Designing a nanobody against a Xanthomonas VbhA domain protein

The target is an antitoxin VbhA domain-containing protein from Xanthomonas.

Target sequence: MGRKATPTEYHLTKPLIGEEERAFRTEMVETTYKVLRANNVRPPKRVKHLSQLYVDGLISDKELSALLNARVSK

Starting nanobody, numbered sequentially rather than by an antibody scheme: QVQLQESGGGLVQPGGSLRLSCAASGFTSRAYILSWVRQAPGEGREWVSSITSNGAFIWYADSVKGRFTIARDNVKNTLYLLMDSLKSDDTAVYYCAKTDVRGGSGDYEYWGQGTQVTVSS

In silico complex, binder last:
């Protein structure tokens, strides 16, 4: 009963991608992390945040790739 | 039956470029990861780059960042590795590998036969 709709939250997830696309993105993110861990690469917290934005439909495939690839180890 | 076939390897000079291709077929799942993994003489396998089946995640090993580009053609089911600024350390057999989300392990489940890249000075 203490549950209230959060309009901002559901608006952010609703118009950009459907339930099937969200599930697909979730599986892809989780599998990517397994591959990285198998190769002794730990996803940084920043990568996890960007991945969540992607799963939630807030950034596109292209935007995610550009953000992940643009950062060069400094 | 999953098949992966690499091509495009060869002999190049340092500073040169190559494009590797991996023809992929027989996939039964839409959610998978394709990877390039290389093995130099006398060394273990070294992961190079990965891309998700929809192209959204792209990741590179530190040793190749800024020099290599992974790409996928969804229509042809072909994976590419564009290699620029090649160095002698890049000499290896390059393999294309597939990780299936439904397999659950994160391991490379299928491998190609490999294509040789030799960077000679």
């Amino acid at each position: 009963m203490g549950r209230k709709a959060t309009p901002t939250e559901y608006h952010l997830t609703k118009p950009l991608i459907g339930e099937e696309e969200r599930a697909f993105r979730t599986e892809m993110v989780e599998t990517t992390y397994k591959v990285l861990r198998a190769n002794n690469v730990r996803p940084p917290k920043r990568v996890k945040h960007l991945s969540q934005l992607y799963v939630d439909g807030l950034i596109s495939d292209k935007e995610l790739s550009a953000l992940l690839n643009a950062r060069v180890s400094k | 039956q999953v098949q992966l076939q690499e091509s495009g390897g060869g002999l190049v000079q340092p500073g040169g470029s190559l494009r590797l291709s991996c023809a992929a077929s027989g996939f039964t799942s839409r959610a998978y990861i394709l990877s390039w993994v290389r093995q130099a003489p006398g060394e273990g396998r070294e992961w190079v780059s990965s891309i998700t089946s929809n192209g959204a995640f792209i990741w590179y090993a530190d040793s190749v960042k800024g020099r290599f580009t992974i790409a996928r053609d969804n229509v042809k089911n072909t994976l590419y590795l564009l290699m620029d600024s090649l160095k002698s350390d890049d000499t290896a057999v390059y393999y294309c590998a597939k990780t299936d989300v439904r397999g659950g392990s994160g391991d490379y489940e299928y491998w190609g036969q490999g294509t040789q890249v030799t960077v000679s000075s």

All structures and binding changes here are computed predictions, not laboratory measurements.

1. What does T52→V + V101→R + G106→A do to the nanobody's predicted binding? Result: Decline. In the starting design, binder T52 rests on target M28, and binder V101 on target E27 and T31. The variant cannot be placed reliably, so its contacts offer no explanation. The starting design remains the reference, the best design so far, on which each round builds.

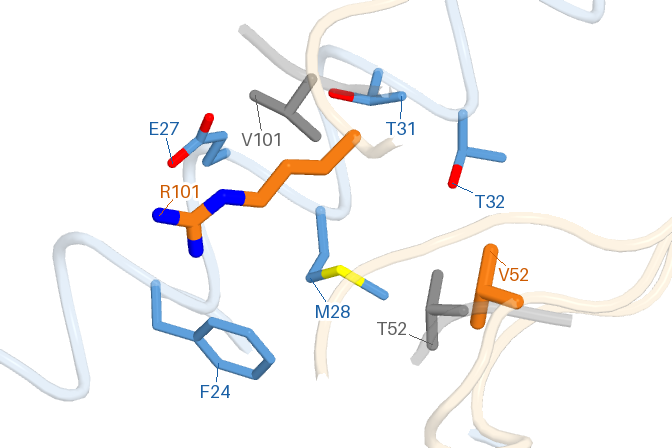
V101→R and T52→V near target E27, M28 and T31, with old side chains gray, new ones orange and target residues blue. Dashes in these pictures mark polar contacts in a single prediction; the text goes by what most predictions agree on, which may be fewer bonds.

2. Does predicted binding survive A56→L + G103→S + S105→D intact? Result: Yes, and it improves. In CDR2, the longer L56 keeps alanine's contacts with target Y54 and D61 and also reaches the hydrophobic L64. In CDR3, S103 gains a backbone hydrogen bond to target K34, while D105 makes no lasting contact. Either gain could contribute, and all three swaps enter the reference.

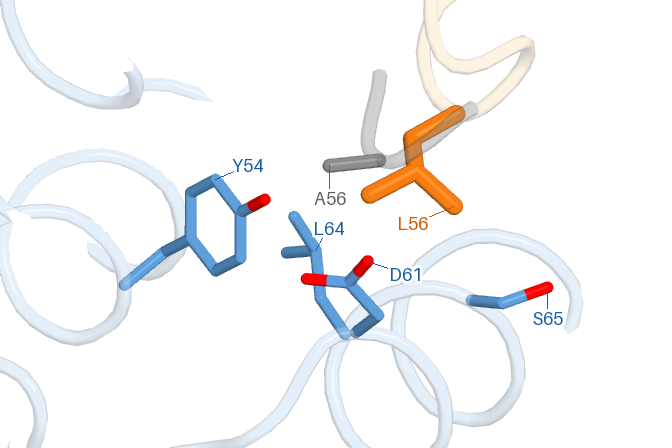
A56→L beside target Y54, D61, L64 and S65.

3. Would R30→Y + A31→I + T52→F strengthen the binder's grip? Result: No, the predicted grip weakens greatly. In the reference, binder R30 forms a salt bridge with target E21, and binder A31 and T52 together cover target F24, E27 and M28. Larger side chains at 31 and 52 may crowd this helix, but the variant has no dependable pose to confirm it.

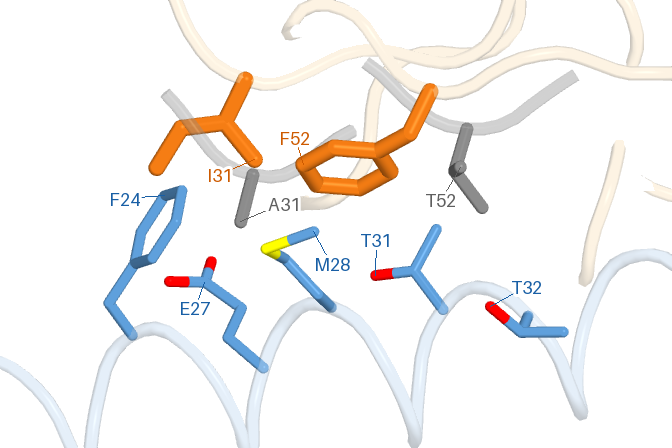
T52→F and A31→I with target F24, E27 and M28.

4. True or false: the S35→M + S50→F + F57→W variant and the reference bind about equally? Result: False; the variant is predicted to bind worse. Binder F50 gains packing against target T32, V35 and L36, binder W57 adds target V29 and T32, and binder position 35 still only grazes the surface. However, hydrogen bonds to target K34 and N39 disappear, as does binder L56's contact with target L64. The added bulk may disturb the surrounding fit.

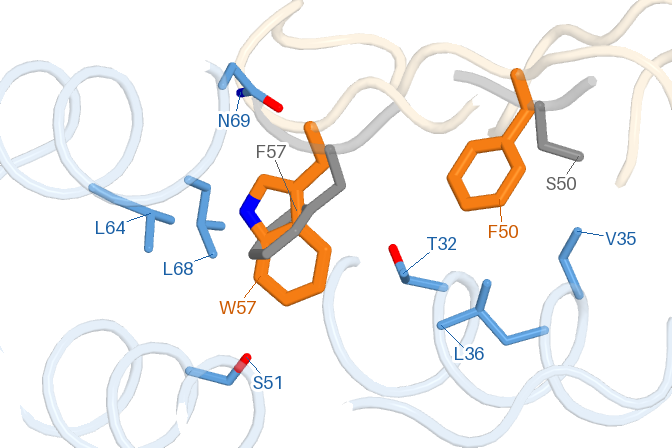
F57→W and S50→F among target T32, V35, L36, L64 and L68.

5. Does I33→V weaken or strengthen the grip? Result: It strengthens the modelled grip. One carbon smaller, this CDR1 residue keeps target T31 and V35 but lets go of T32, while binder D100 gains a backbone hydrogen bond to target K34. The trimmed side chain may let neighbouring loops settle more comfortably. V33 joins the reference.

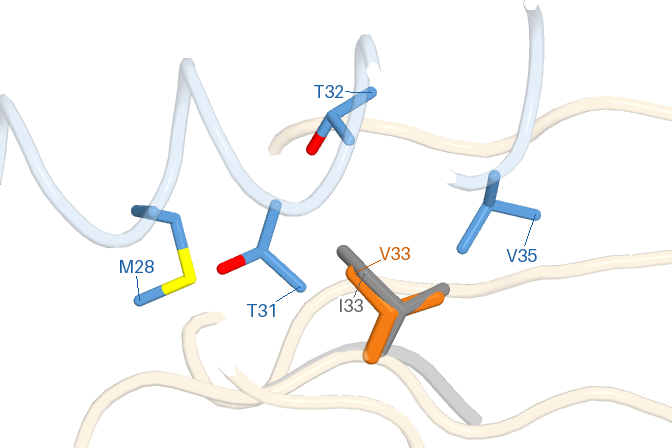
I33→V facing target T31, T32 and V35.

6. How would you sum up the predicted effect of I58→W on binding? Result: A steep decline. Binder I58 in CDR2 has no stable target contact, whereas tryptophan reaches target A70 and R71, and binder N54 picks up target F24. These gains do not explain the loss, but they show that a larger interface need not be a better one.

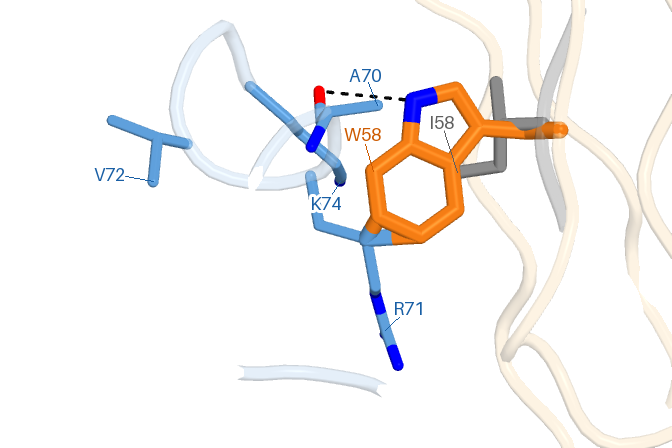
I58→W near target A70, R71, V72 and K74.

7. Does binding come through I58→V + D100→L + G106→Y intact? Result: No, it is predicted to weaken sharply. Binder Y106 lies against target K34, V35 and A38, where glycine only brushed A38, and binder position 58 stays off the target. Yet binder residues 100 and 101 both lose their backbone hydrogen bonds to target K34, suggesting that the new packing comes at the expense of CDR3's shape.

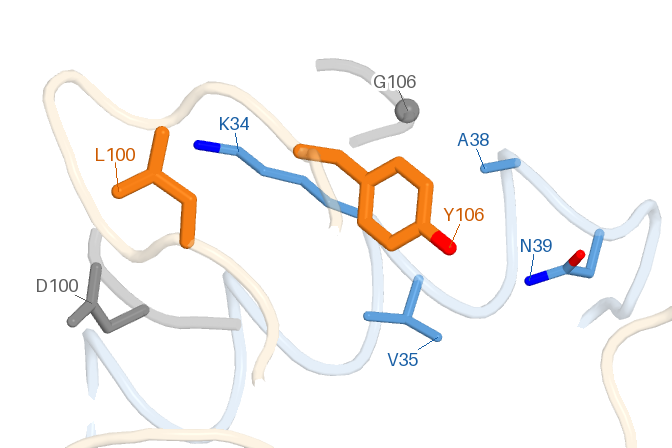
G106→Y and D100→L near target K34, V35 and A38, with the old binder laid onto the new pose.

8. Would V33→I + T99→V + G106→P tighten the binder's hold? Result: No, the computed hold is far weaker. Binder I33 trades target V35 for T32, and binder V99, lacking threonine's hydroxyl, loses target T31. The backbone bonds from binder D100 and V101 to target K34 vanish again. Proline may restrict the loop, though this round also undoes the favorable swap at 33.

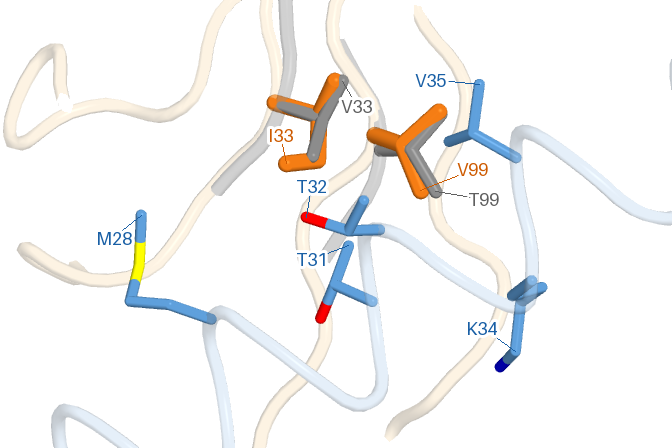
V33→I and T99→V beside target T31, T32, K34 and V35.

9. The G104→E variant binds about as well as the reference: true or false? Result: False; its predicted binding is worse. Both glycine and glutamate merely skim target K34, but binder D100 and V101 lose their backbone bonds to that lysine, and binder A31 loses target E27. The effect seems indirect, perhaps through reduced loop flexibility. An acidic residue near a lysine does not guarantee a salt bridge.

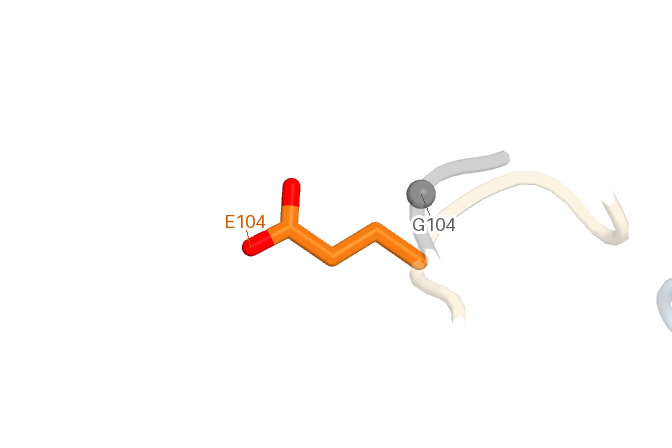
G104→E, with no target residue close enough to draw.

10. Which way does T52→S + G104→E + Y108→P move the grip? Result: It strengthens the predicted grip. The smaller binder S52 retains target M28, E104 still skims target K34, and P108 gives up a faint contact with target N39. Binder V33 and F57 gain target T32 and binder N54 gains target F24, although binder T99 loses target T31 and binder D100 its bond to target K34. Serine may allow a closer fit, but its effect is not isolated. All three swaps enter the reference, including the glutamate that was unfavorable alone.

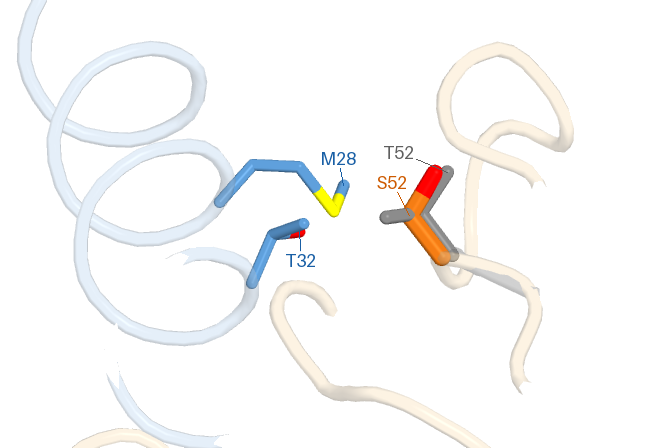
T52→S next to target M28 and T32.

11. What change in predicted binding follows R102→S? Result: Negligible. Neither arginine nor serine at this CDR3 position holds a target contact, so the positive charge appears dispensable. The reference keeps R102.

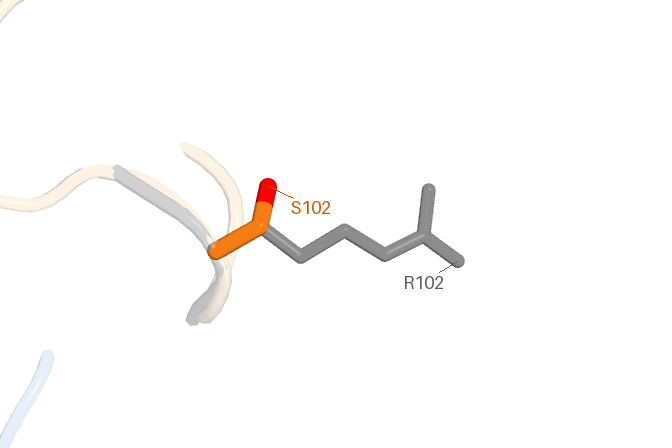
R102→S, with no target residue within drawing distance.

12. Is binding preserved after D107→E? Result: Yes, it is predicted to stay about the same. Glutamate keeps the negative charge and adds one carbon, but like aspartate it only brushes target A38. The swap is not carried forward.

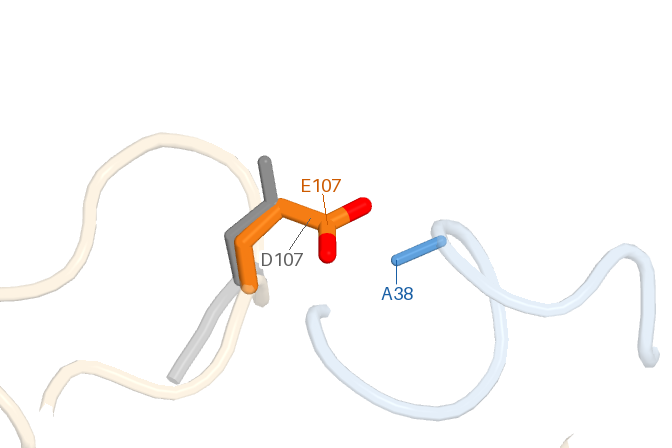
D107→E near target A38.

13. Would L34→M give the binder a firmer grip? Result: No, modelled binding stays roughly where it was. Although it follows binder V33 in CDR1, position 34 makes no steady contact with the target as either hydrophobic residue. The reference keeps leucine.

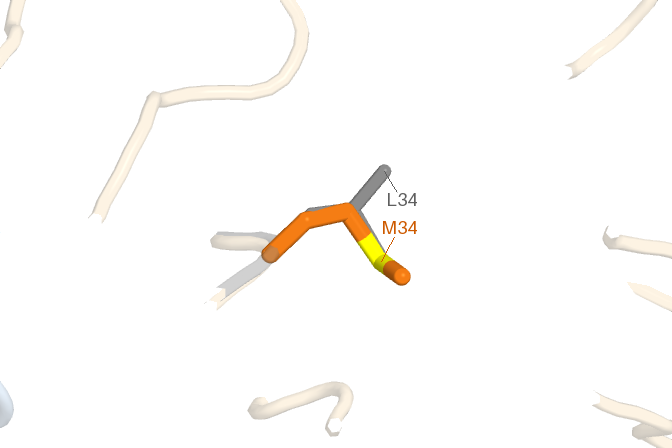
L34→M in the binder, with no target residue near enough to show.

14. True or false: A31→W + F57→N + T99→L leaves binding about equal to the reference's? Result: False; binding is expected to be much worse. In the reference, binder F57 nestles among target M28, V29, T32, L64 and L68, a largely hydrophobic patch that would seem ill suited to polar asparagine. The other swaps enlarge binder residues facing target F24 and V35. With no reliable placement for the variant, the cause remains uncertain.

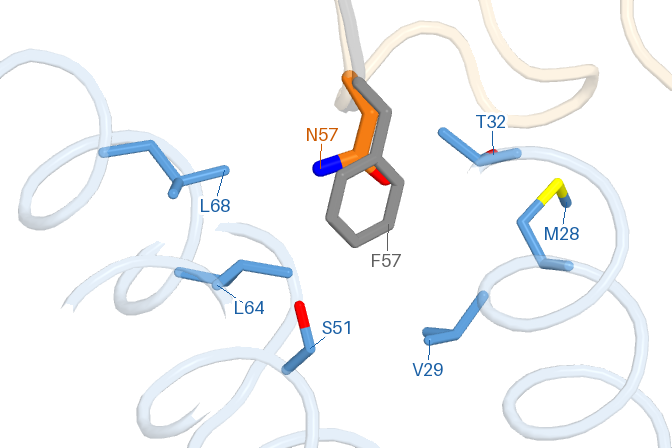
F57→N among target M28, V29, T32, L64 and L68, with the variant laid onto the earlier design's pose.

15. Is the grip weaker or stronger with Y32→L + S53→L + G106→W? Result: The predicted grip is weaker. Binder L32 packs against target F24, E27 and M28, where tyrosine made little contact. Binder position 53 shifts from target M28 to F24, and binder W106 settles on target V35. Meanwhile binder A31 loses target F24 and E27, and binder V33 loses target V35, so the new contacts appear largely to displace existing ones.

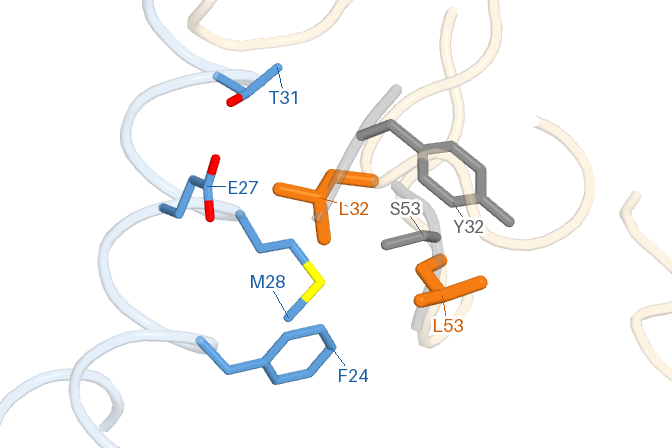
Y32→L and S53→L beside target F24, E27, M28 and T31.

16. What verdict describes the predicted effect of R30→L? Result: Neutral. Both side chains lean on target F24, and the salt bridge to target E21 seen earlier is not among this reference's contacts. Leucine plausibly stands in for arginine's hydrocarbon stem. The reference keeps R30.

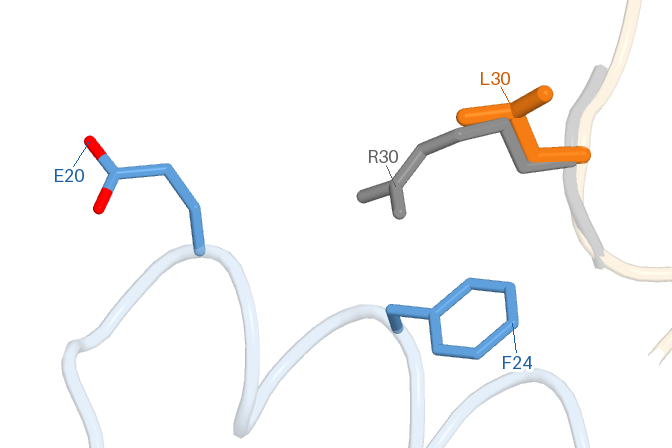
R30→L near target E20 and F24.

17. Does binding withstand S52→V + T99→F + S103→R? Result: No, predicted binding falls steeply. Binder V52 and F99 still meet target M28 and V35 respectively, but binder position 103 loses its backbone bond to target K34. Two contacts gained in round 10 also go: binder N54 with target F24, and binder F57 with target T32. Crowding is a plausible cause, though no single swap can be blamed.

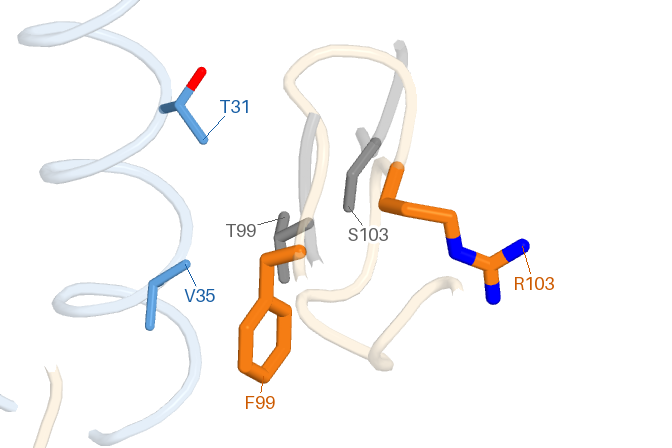
T99→F and S103→R with target T31 and V35.

The best design is the reference from round 10, predicted to bind far better than the start, with a confidently modelled interface. It carries I33→V + T52→S + A56→L + G103→S + G104→E + S105→D + Y108→P.

Final sequence: QVQLQESGGGLVQPGGSLRLSCAASGFTSRAYVLSWVRQAPGEGREWVSSISSNGLFIWYADSVKGRFTIARDNVKNTLYLLMDSLKSDDTAVYYCAKTDVRSEDGDPEYWGQGTQVTVSS

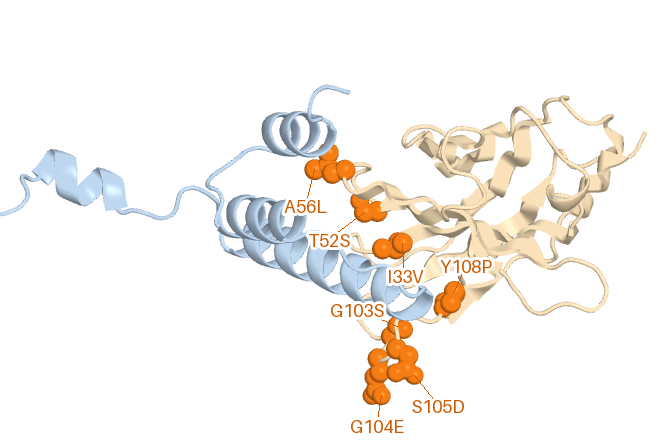
The whole final complex, with the target pale blue, the binder pale orange and side chains that differ from the start as orange spheres.

For this target, the predictions favor a binder with large hydrophobic residues in and near CDR2. Binder L56 meets target Y54, D61 and L64, and binder F57 spans the patch from target M28 and V29 to L64 and L68. Binder W59 covers target L36, V41, P43 and P44, while framework W47 rests on target N39 and V41, though neither tryptophan is tested by a swap.

Along the target helix from F24 to V35, the predictions favor compact binder side chains: alanine at 31, valine at 33, and small polar residues at 52, 53, 54 and 99, with binder N54 also hydrogen bonding to target Y54. They also favor a CDR3 shape that lets binder V101 and S103 make backbone hydrogen bonds to target K34. Binder positions 30, 34, 102 and 107 each tolerate the single swap tried alone there.

The predictions argue against tryptophan at binder position 58, and against added bulk that wins contacts by displacing others. Every variant that replaces binder F57, T99 or G106, or puts valine or phenylalanine at 52, is also predicted to bind worse, although those swaps always come with others.